# Substitutions in a minibinder against a Microbacterium SIP domain-containing protein

The starting design was a 74-residue minibinder that laid its helix across a SIP domain-containing protein from Microbacterium, with a strand and a loop adding peripheral contacts.

Target sequence: MSAERHPVRPHFLLVGDSTDLPAIRRMLERLPVAAYGQVFVEIASRVQIQRFEVPEGVSLTWLLRDGVGDGAARRMAPRGECVVRAVHAWFDEWMFEGGQQAPRVVWIGCSASPRVSRLHRELRARFPLLGGDDRHAPVRGA

Starting binder sequence: PRILQRIRLRLPDGTTWTVDLQEADDPSYGRVRVGPEDADDDDAEIVTLPRPAAPQLAYQLALGLLSAEARREA

Predicted complex (target, then binder):
């Protein structure tokens, strides 16, 4: 296979919590074979880790809320905190205004978290193309 | 319009929607169509935007539809 047969690869970020896994699975099943990027799933502890297939170019990282803090009393990160940190890190590395090498495609779940919802709104203001919002969804299916 | 990329989405009601990245008449632009697979363009959402941004928009819209699908089924 020659290099000329490789299309431009979309670069994906999919983040959510365990309730988003069905949606994330469907997204991964519909991505083109050339897609690459990262999936982050926030869970409370390692007992929630499950087998989850991802395409060859995609990595999955489980974000453990119980891995924060130390001492006698374990502290759990608030819901969505791990997501916010992962998204910031990814955006700092890959997302810049005016970037144009690969299509950078981002989906942010974890919608029950006010902090994630606020982050999502702030990012949409800076990067309008991230707004696949309600205006484009099917009226009766939204 | 010529379709460069099609993402097909099967909804629970049995209808098929597509998100299509299409060629625009002006090569500086791209065209993204979202709607039922067999619908006329009047029944679909059409967005025309600068060519480099069109692939990102197409995928963003497809992911939005897929997530809305998953929420309804959950």
């Amino acid at each position: 296979m020659s290099a000329e047969r490789h299309p431009v690869r979309p670069h994906f970020l999919l983040v959510g919590d365990s309730t988003d896994l069905p949606a994330i699975r469907r997204m991964l099943e519909r991505l083109p074979v050339a897609a690459y990027g990262q999936v982050f799933v926030e869970i409370a502890s390692r007992v929630q880790i499950q087998r989850f297939e991802v395409p060859e170019g995609v990595s999955l990282t489980w974000l453990l809320r119980d891995g924060v803090g130390d001492g006698a009393a374990r502290r759990m990160a608030p819901r969505g905190e791990c997501v916010v940190r992962a998204v910031h890190a990814w955006f700092d590395e890959w997302m810049f205004e005016g970037g144009q090498q690969a299509p950078r495609v981002v989906w942010i779940g974890c919608s029950a978290s006010p902090r994630v919802s606020r982050l999502h709104r702030e990012l949409r203001a800076r990067f309008p193309l991230l707004g696949g919002d309600d205006r484009h969804a099917p009226v009766r299916g939204a | 319009p010529r379709i460069l990329q099609r993402i097909r989405l099967r909804l629970p009601d049995g209808t098929t929607w597509t998100v299509d990245l299409q060629e625009a008449d002006d090569p500086s632009y791209g065209r993204v169509r979202v709607g039922p697979e067999d619908a006329d363009d009047d029944d679909a959402e059409i967005v025309t935007l600068p060519r480099p941004a069109a692939p990102q928009l197409a995928y963003q819209l497809a992911l939005g539809l897929l997530s809305a699908e998953a929420r309804r089924e959950a």

Binder Y59, L63, L66 and S67 covered a largely hydrophobic patch around target F12, M27, V105 and W107. Binder Q56 and Q60 hydrogen-bonded to the backbone of a target strand at R104 and V106, while binder E69 and E73 formed salt bridges with target R26.

All structures and outcomes here are a model's predictions, plausible but untested by experiment. Each design was made from, and compared with, the best sequence so far, called the parent sequence. Substituted positions always belong to the binder.

Design 1. The substitutions were E to M at position 45, L to Y at 49 and S to N at 67. Strand residues E45 and L49 had grazed target H136 and L129, respectively, and S67 had rested against target W107. The predicted effect was strongly negative, and the binder could no longer be placed reliably. Crowding at position 67 may have contributed, but the three effects were inseparable.

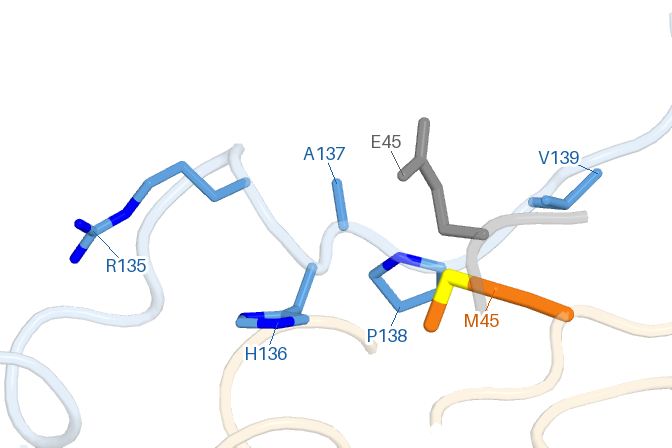
E to M at position 45 near target H136 and P138, with the old side chain gray, the new one orange and target residues blue. Each close-up shows one of several predicted models, with close polar atoms joined by dashes; the discussion ignores those that don't recur across predictions.

Design 2. R to A at position 72 shortened a helix residue that had only brushed target G141. Computed binding was essentially unchanged, and the parent sequence was kept. A72 had no persistent partner; binder A70 gained target R26, while binder Y59 and L63 lost target F12. The arginine appeared dispensable.

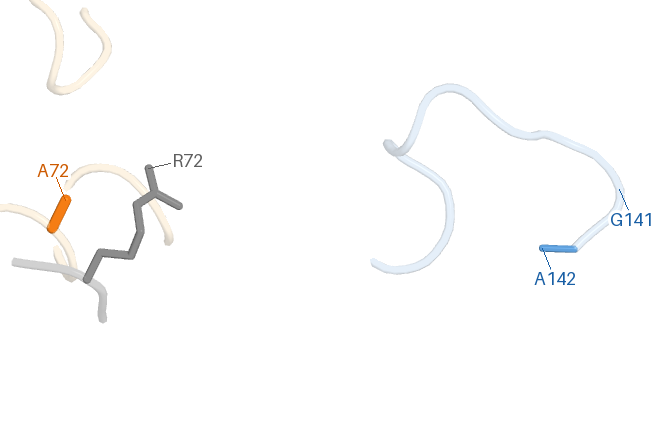
R to A at position 72, with target G141 and A142.

Design 3. L to K at position 63 altered the middle of the helix, where leucine had nestled among target F12, M27, V105 and W107. Computed binding went down sharply, leaving no credible docked arrangement. Burying a charge among these nonpolar side chains probably cost lysine its hydration without supplying a partner.

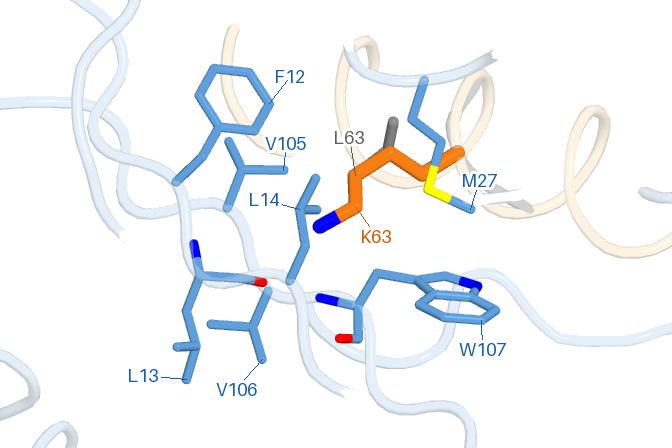
L to K at position 63, overlaid on the parent pose, with target F12, M27, V105 and W107.

Design 4. E to Q at position 45 and L to V at 49 accompanied L to G at 63. The first two sites had lightly touched target H136 and L129, whereas L63 had occupied the hydrophobic patch. The modelled interface deteriorated severely, and the binder's placement became uncertain. Glycine, which removes the side chain and destabilizes helices, was a likely but unisolated cause.

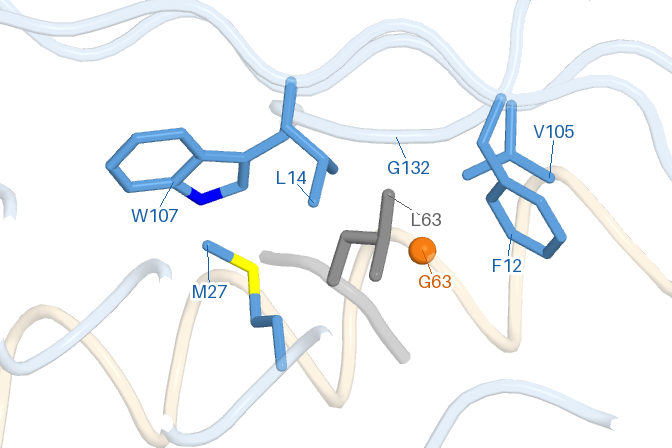
L to G at position 63, with target F12, M27, V105 and W107.

Design 5. This design combined R to D at position 8, Y to I at 59 and L to Y at 63. Strand residue R8 had skimmed target R30, and Y59 had lain against target P10, F12, P32 and V105, beside the patch held by L63. It was expected to be a much weaker binder. No dependable complex emerged, possibly because isoleucine covered too little surface or tyrosine overfilled the leucine site.

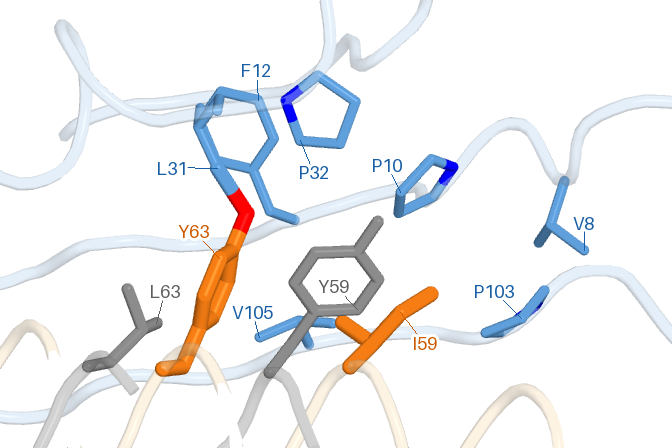
L to Y at position 63 and Y to I at 59, with target P10, F12, P32 and V105.

Design 6. E to R at position 73 reversed a charge near the helix end that had paired with target R26. The substitution was expected to reduce affinity. R73 found no lasting partner, the binder shifted, and its L61 lost target H136. Loss of the salt bridge was the simplest explanation.

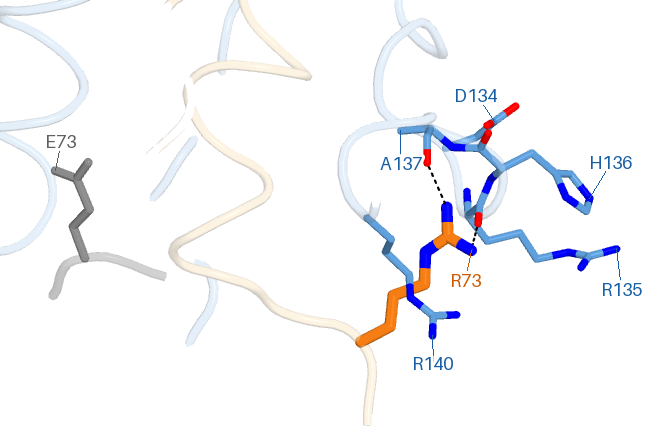
E to R at position 73, with the parent overlaid on the new pose, and target D134, R135 and R140.

Design 7. S to L at position 67 enlarged the helix residue lying against target W107. Computed binding fell steeply, and the model settled on no convincing orientation. Although leucine often suits an aromatic neighbor, there was probably too little room here.

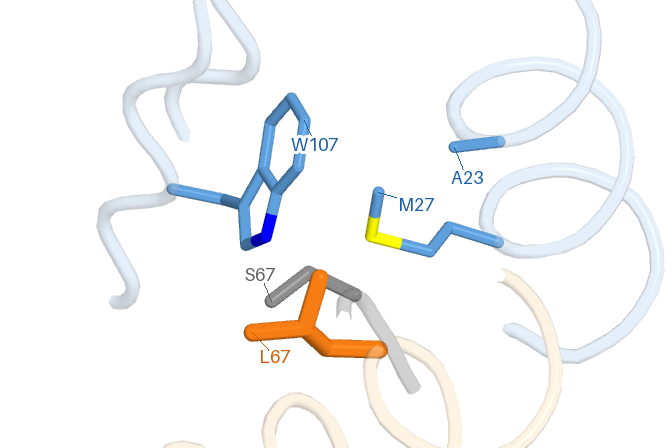
S to L at position 67, with target A23, M27 and W107.

Design 8. E to I at position 45 came with Q to S at 56 and L to N at 66. E45 had grazed target H136, Q56 had hydrogen-bonded to target R104, and L66 had contacted target R26, M27 and R30. The predicted effect was large and negative, with no reliable bound structure. Serine may have been too short for the hydrogen bond and asparagine too polar for the packing, although neither was tested alone.

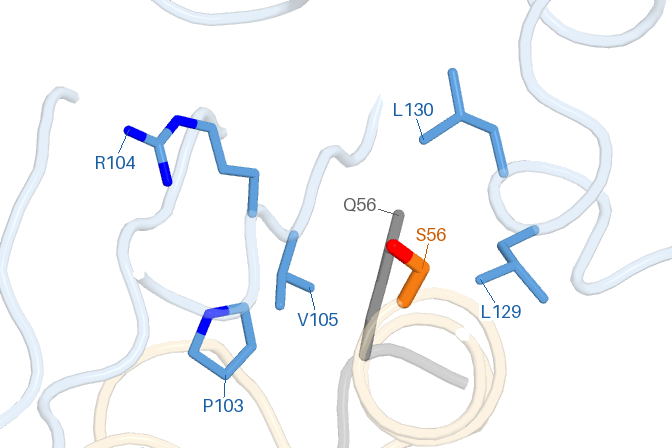
Q to S at position 56, overlaid on the parent pose, with target R104 and L129.

Design 9. S to V at position 67 put a branched side chain where serine had met target W107. The design was expected to be a far weaker binder, and its docking was unresolved. As with leucine, limited space was a plausible reason, perhaps compounded by valine's low helix propensity.

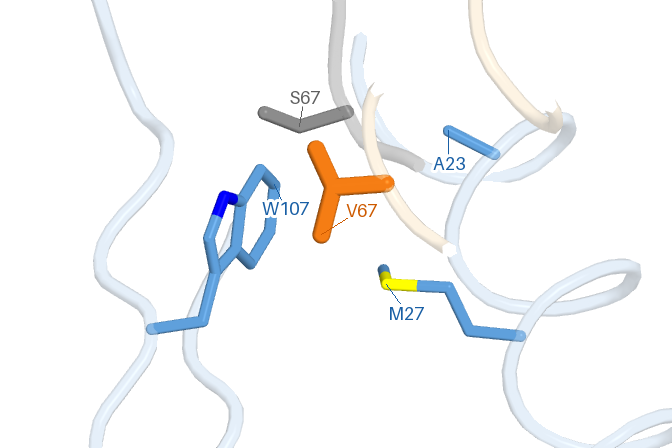
S to V at position 67, with target A23, M27 and W107.

Design 10. P to V at position 55 replaced a residue early in the helix that had scarcely reached target P103. The modelled interface improved greatly, and this design became the parent sequence. V55 packed against target V8 and P103. The binder shifted, its Q60 gaining a hydrogen bond to the backbone of target L129 and its A70 meeting target R26, while some packing on target V105, H136 and P138 was lost. Better nonpolar contact and a reseated helix probably both helped.

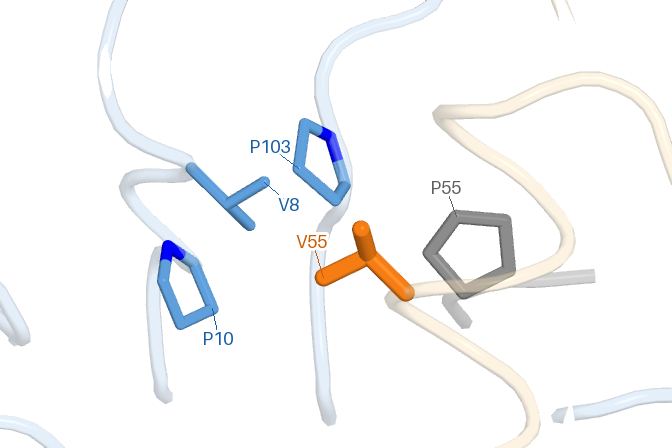
P to V at position 55, with target V8, P10 and P103.

Design 11. Q to N at position 56 shortened the amide that had bonded to the backbone of target R104 and leaned on target L129. Computed binding went down. N56 kept both interactions, but binder Q60, L63 and R71 lost packing with target L130, F12 and R135, respectively. Holding the same bond with a shorter side chain may have pulled the helix out of its best fit.

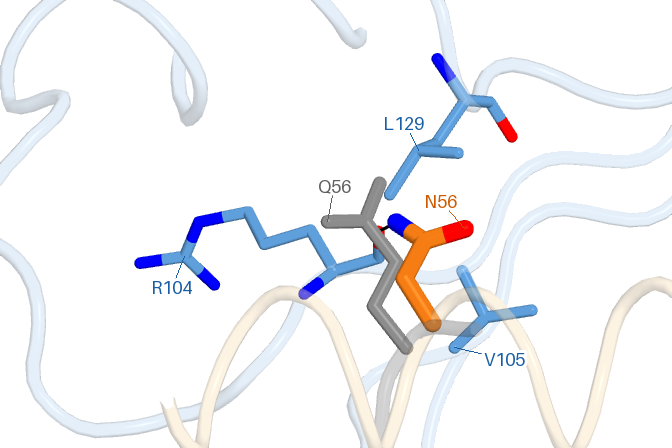
Q to N at position 56, with target R104, V105 and L129.

Design 12. The helix received R to Y at position 51, Y to L at 59 and L to E at 66. R51 had bonded to the backbone of target H6, Y59 had covered target P10, F12, P32 and V105, and L66 had met target M27 and R30. The combination was expected to reduce affinity drastically and gave no trustworthy placement. Losing the ring at 59 or placing a charge beside target M27 could each have contributed.

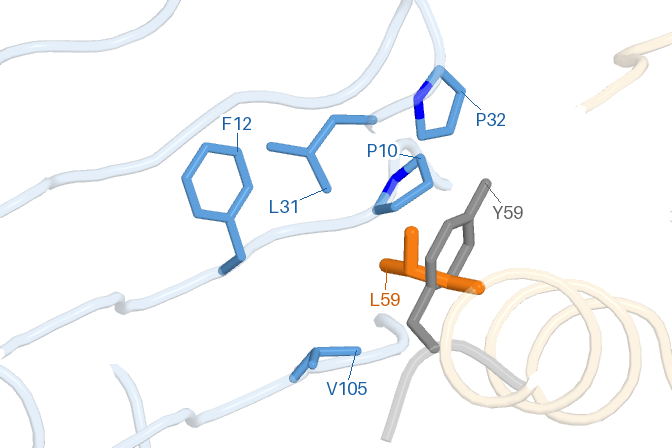
Y to L at position 59, with target P10, F12, P32 and V105.

Design 13. G to P at position 64 changed a helix residue that had made no consistent target contact. The predicted effect was positive, and the substitution was carried forward. P64 rested on target W107; binder Q56 and L66 gained target P103 and R26, respectively, although binder Y59 lost target P10. Proline usually disrupts helices, but here its packing against tryptophan apparently outweighed that cost.

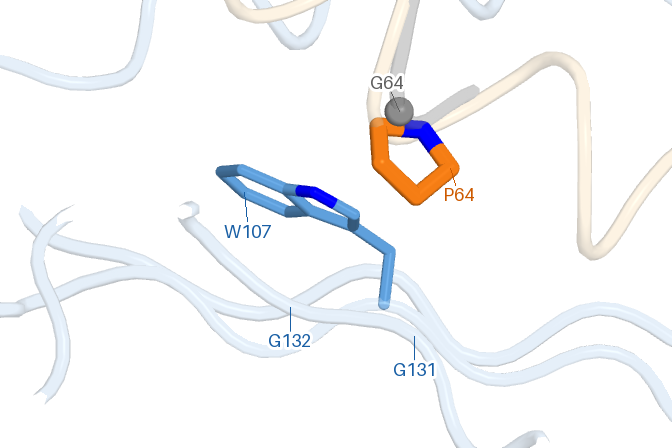
G to P at position 64, with target W107, G131 and G132.

Design 14. V to L at position 34 modified a strand residue without a regular target partner. The predicted effect was neutral, and the parent sequence stood. L34 likewise stayed off the target, which probably explained the indifference, though binder R51 lost target V8.

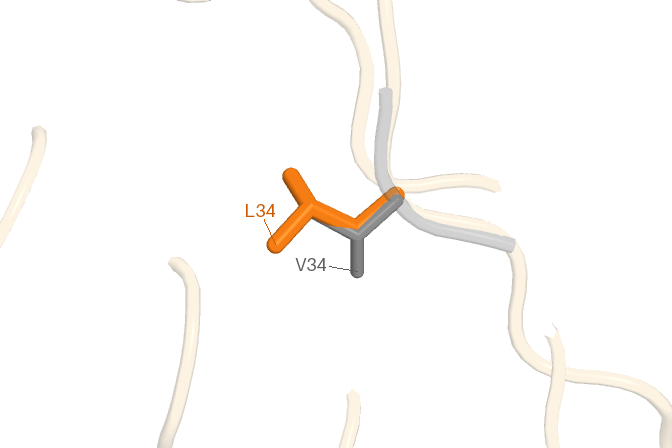
V to L at position 34, with no target residue near enough to draw.

Design 15. V to E at position 55 introduced a charge where valine had sat among target V8, P10 and P103. The modelled interface deteriorated. E55 touched target P7 instead, and the binder moved, trading several contacts elsewhere. The carboxylate seemed poorly suited to the nonpolar niche that valine had filled.

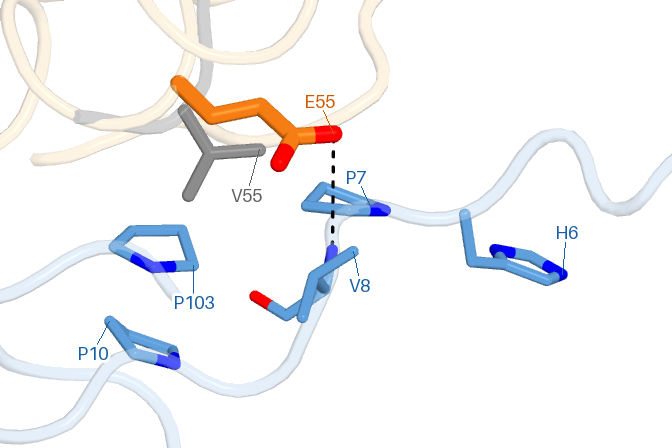
V to E at position 55, with target P7, V8, P10 and P103.

Design 16. The substitutions were I to Y at position 7, E to F at 23 and E to Y at 73. On the strands, I7 had contacted target R30 and E23 had lacked a stable partner; E73 had paired with target R26. Computed binding dropped markedly, with no well-defined complex. The lost salt bridge may have mattered, but the contacts did not explain the size of the drop.

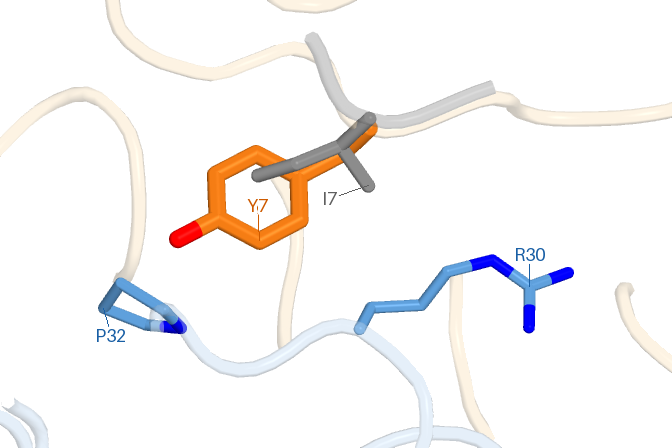
I to Y at position 7, overlaid on the parent pose, with target R30 and P32.

Design 17. R to I at position 71 replaced a helix residue that had formed salt bridges with target D133 and D134 while lying against the like-charged target R135. The design was expected to be a much weaker binder and could not be docked with confidence. Attraction to the aspartates had presumably outweighed the nearby repulsion.

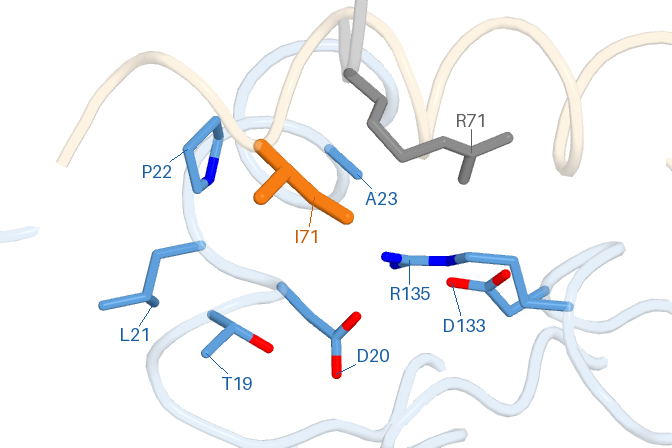
R to I at position 71, overlaid on the parent pose, with target D20, D133 and R135.

Design 18. L to F at position 9 was combined with Y to W at 59 and S to A at 67. Strand residue L9 had not engaged the target, Y59 had contacted target F12, P32 and V105, and S67 had met target W107. The set was expected to enhance affinity, and all three entered the parent sequence. W59 additionally reached target P10 and L31, A67 kept target W107, and F9 remained unengaged. Binder R71 gained a salt bridge with target D20. The broader ring and the small, helix-favoring alanine were plausible contributors, but their effects were not separated.

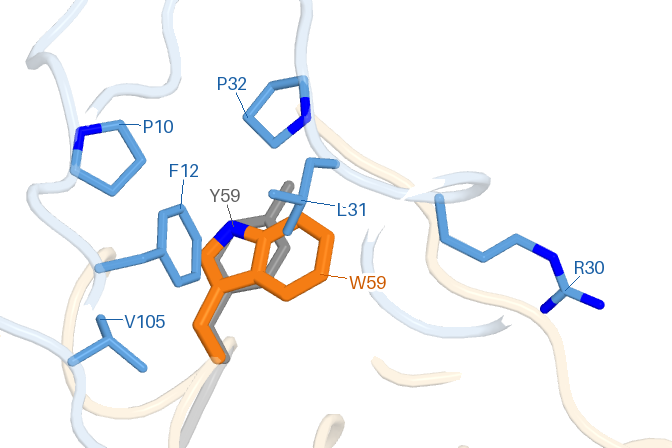
Y to W at position 59, with target P10, F12, L31, P32 and V105.

Design 19. R to E at position 51 reversed the charge of a helix residue resting on target V8. Computed binding held about level, and the substitution was not retained. E51 kept that contact and bonded to the same residue's backbone, while binder Q60 gained a bond to the backbone of target L130. These hydrogen bonds may merely have replaced bonds to water.

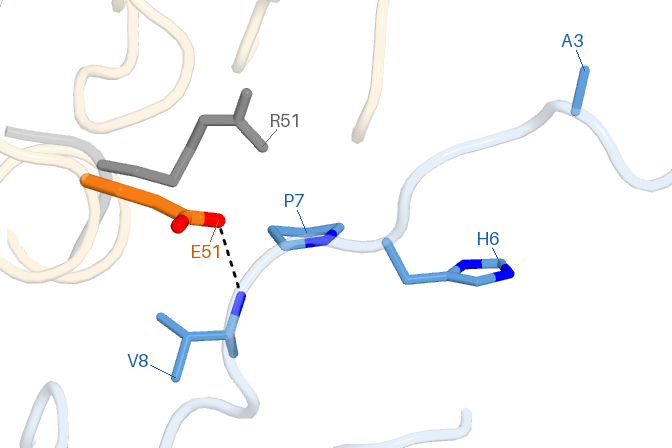
R to E at position 51, with target H6, P7 and V8.

Design 18 was the best overall and was expected to be a far stronger binder than the starting design. It carried L to F at position 9, P to V at 55, Y to W at 59, G to P at 64 and S to A at 67.

Final binder sequence: PRILQRIRFRLPDGTTWTVDLQEADDPSYGRVRVGPEDADDDDAEIVTLPRPAAVQLAWQLALPLLAAEARREA

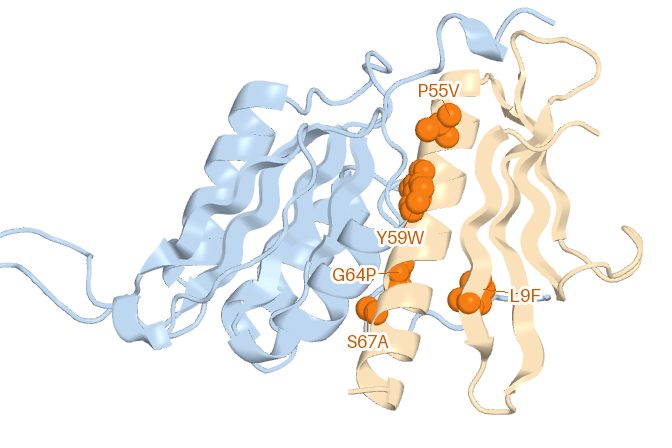
The final complex, with the target pale blue, the binder pale orange and side chains differing from the start as orange spheres.

For this target, the predictions favored a helix with a closely fitted nonpolar face. Valine at binder position 55, the largest gain, suited target V8, P10 and P103. A large aromatic at 59 covered target F12 and P32, although it was varied only in combinations. Leucines at 63 and 66 lay over target M27, while proline at 64 and a small residue at 67, alanine or serine, fitted against target W107.

Around that face, the predictions favored glutamines at binder positions 56 and 60 for backbone hydrogen bonds, glutamates at 69 and 73 toward target R26, and arginine at 71 toward the target's aspartates; positions 60 and 69 were never varied. They argued against lysine at 63, glutamate at 55, bulk at 67, a shorter amide at 56, loss of the positive charge at 71 and charge reversal at 73. Substitutions made singly at 34, 51 and 72 had little predicted effect.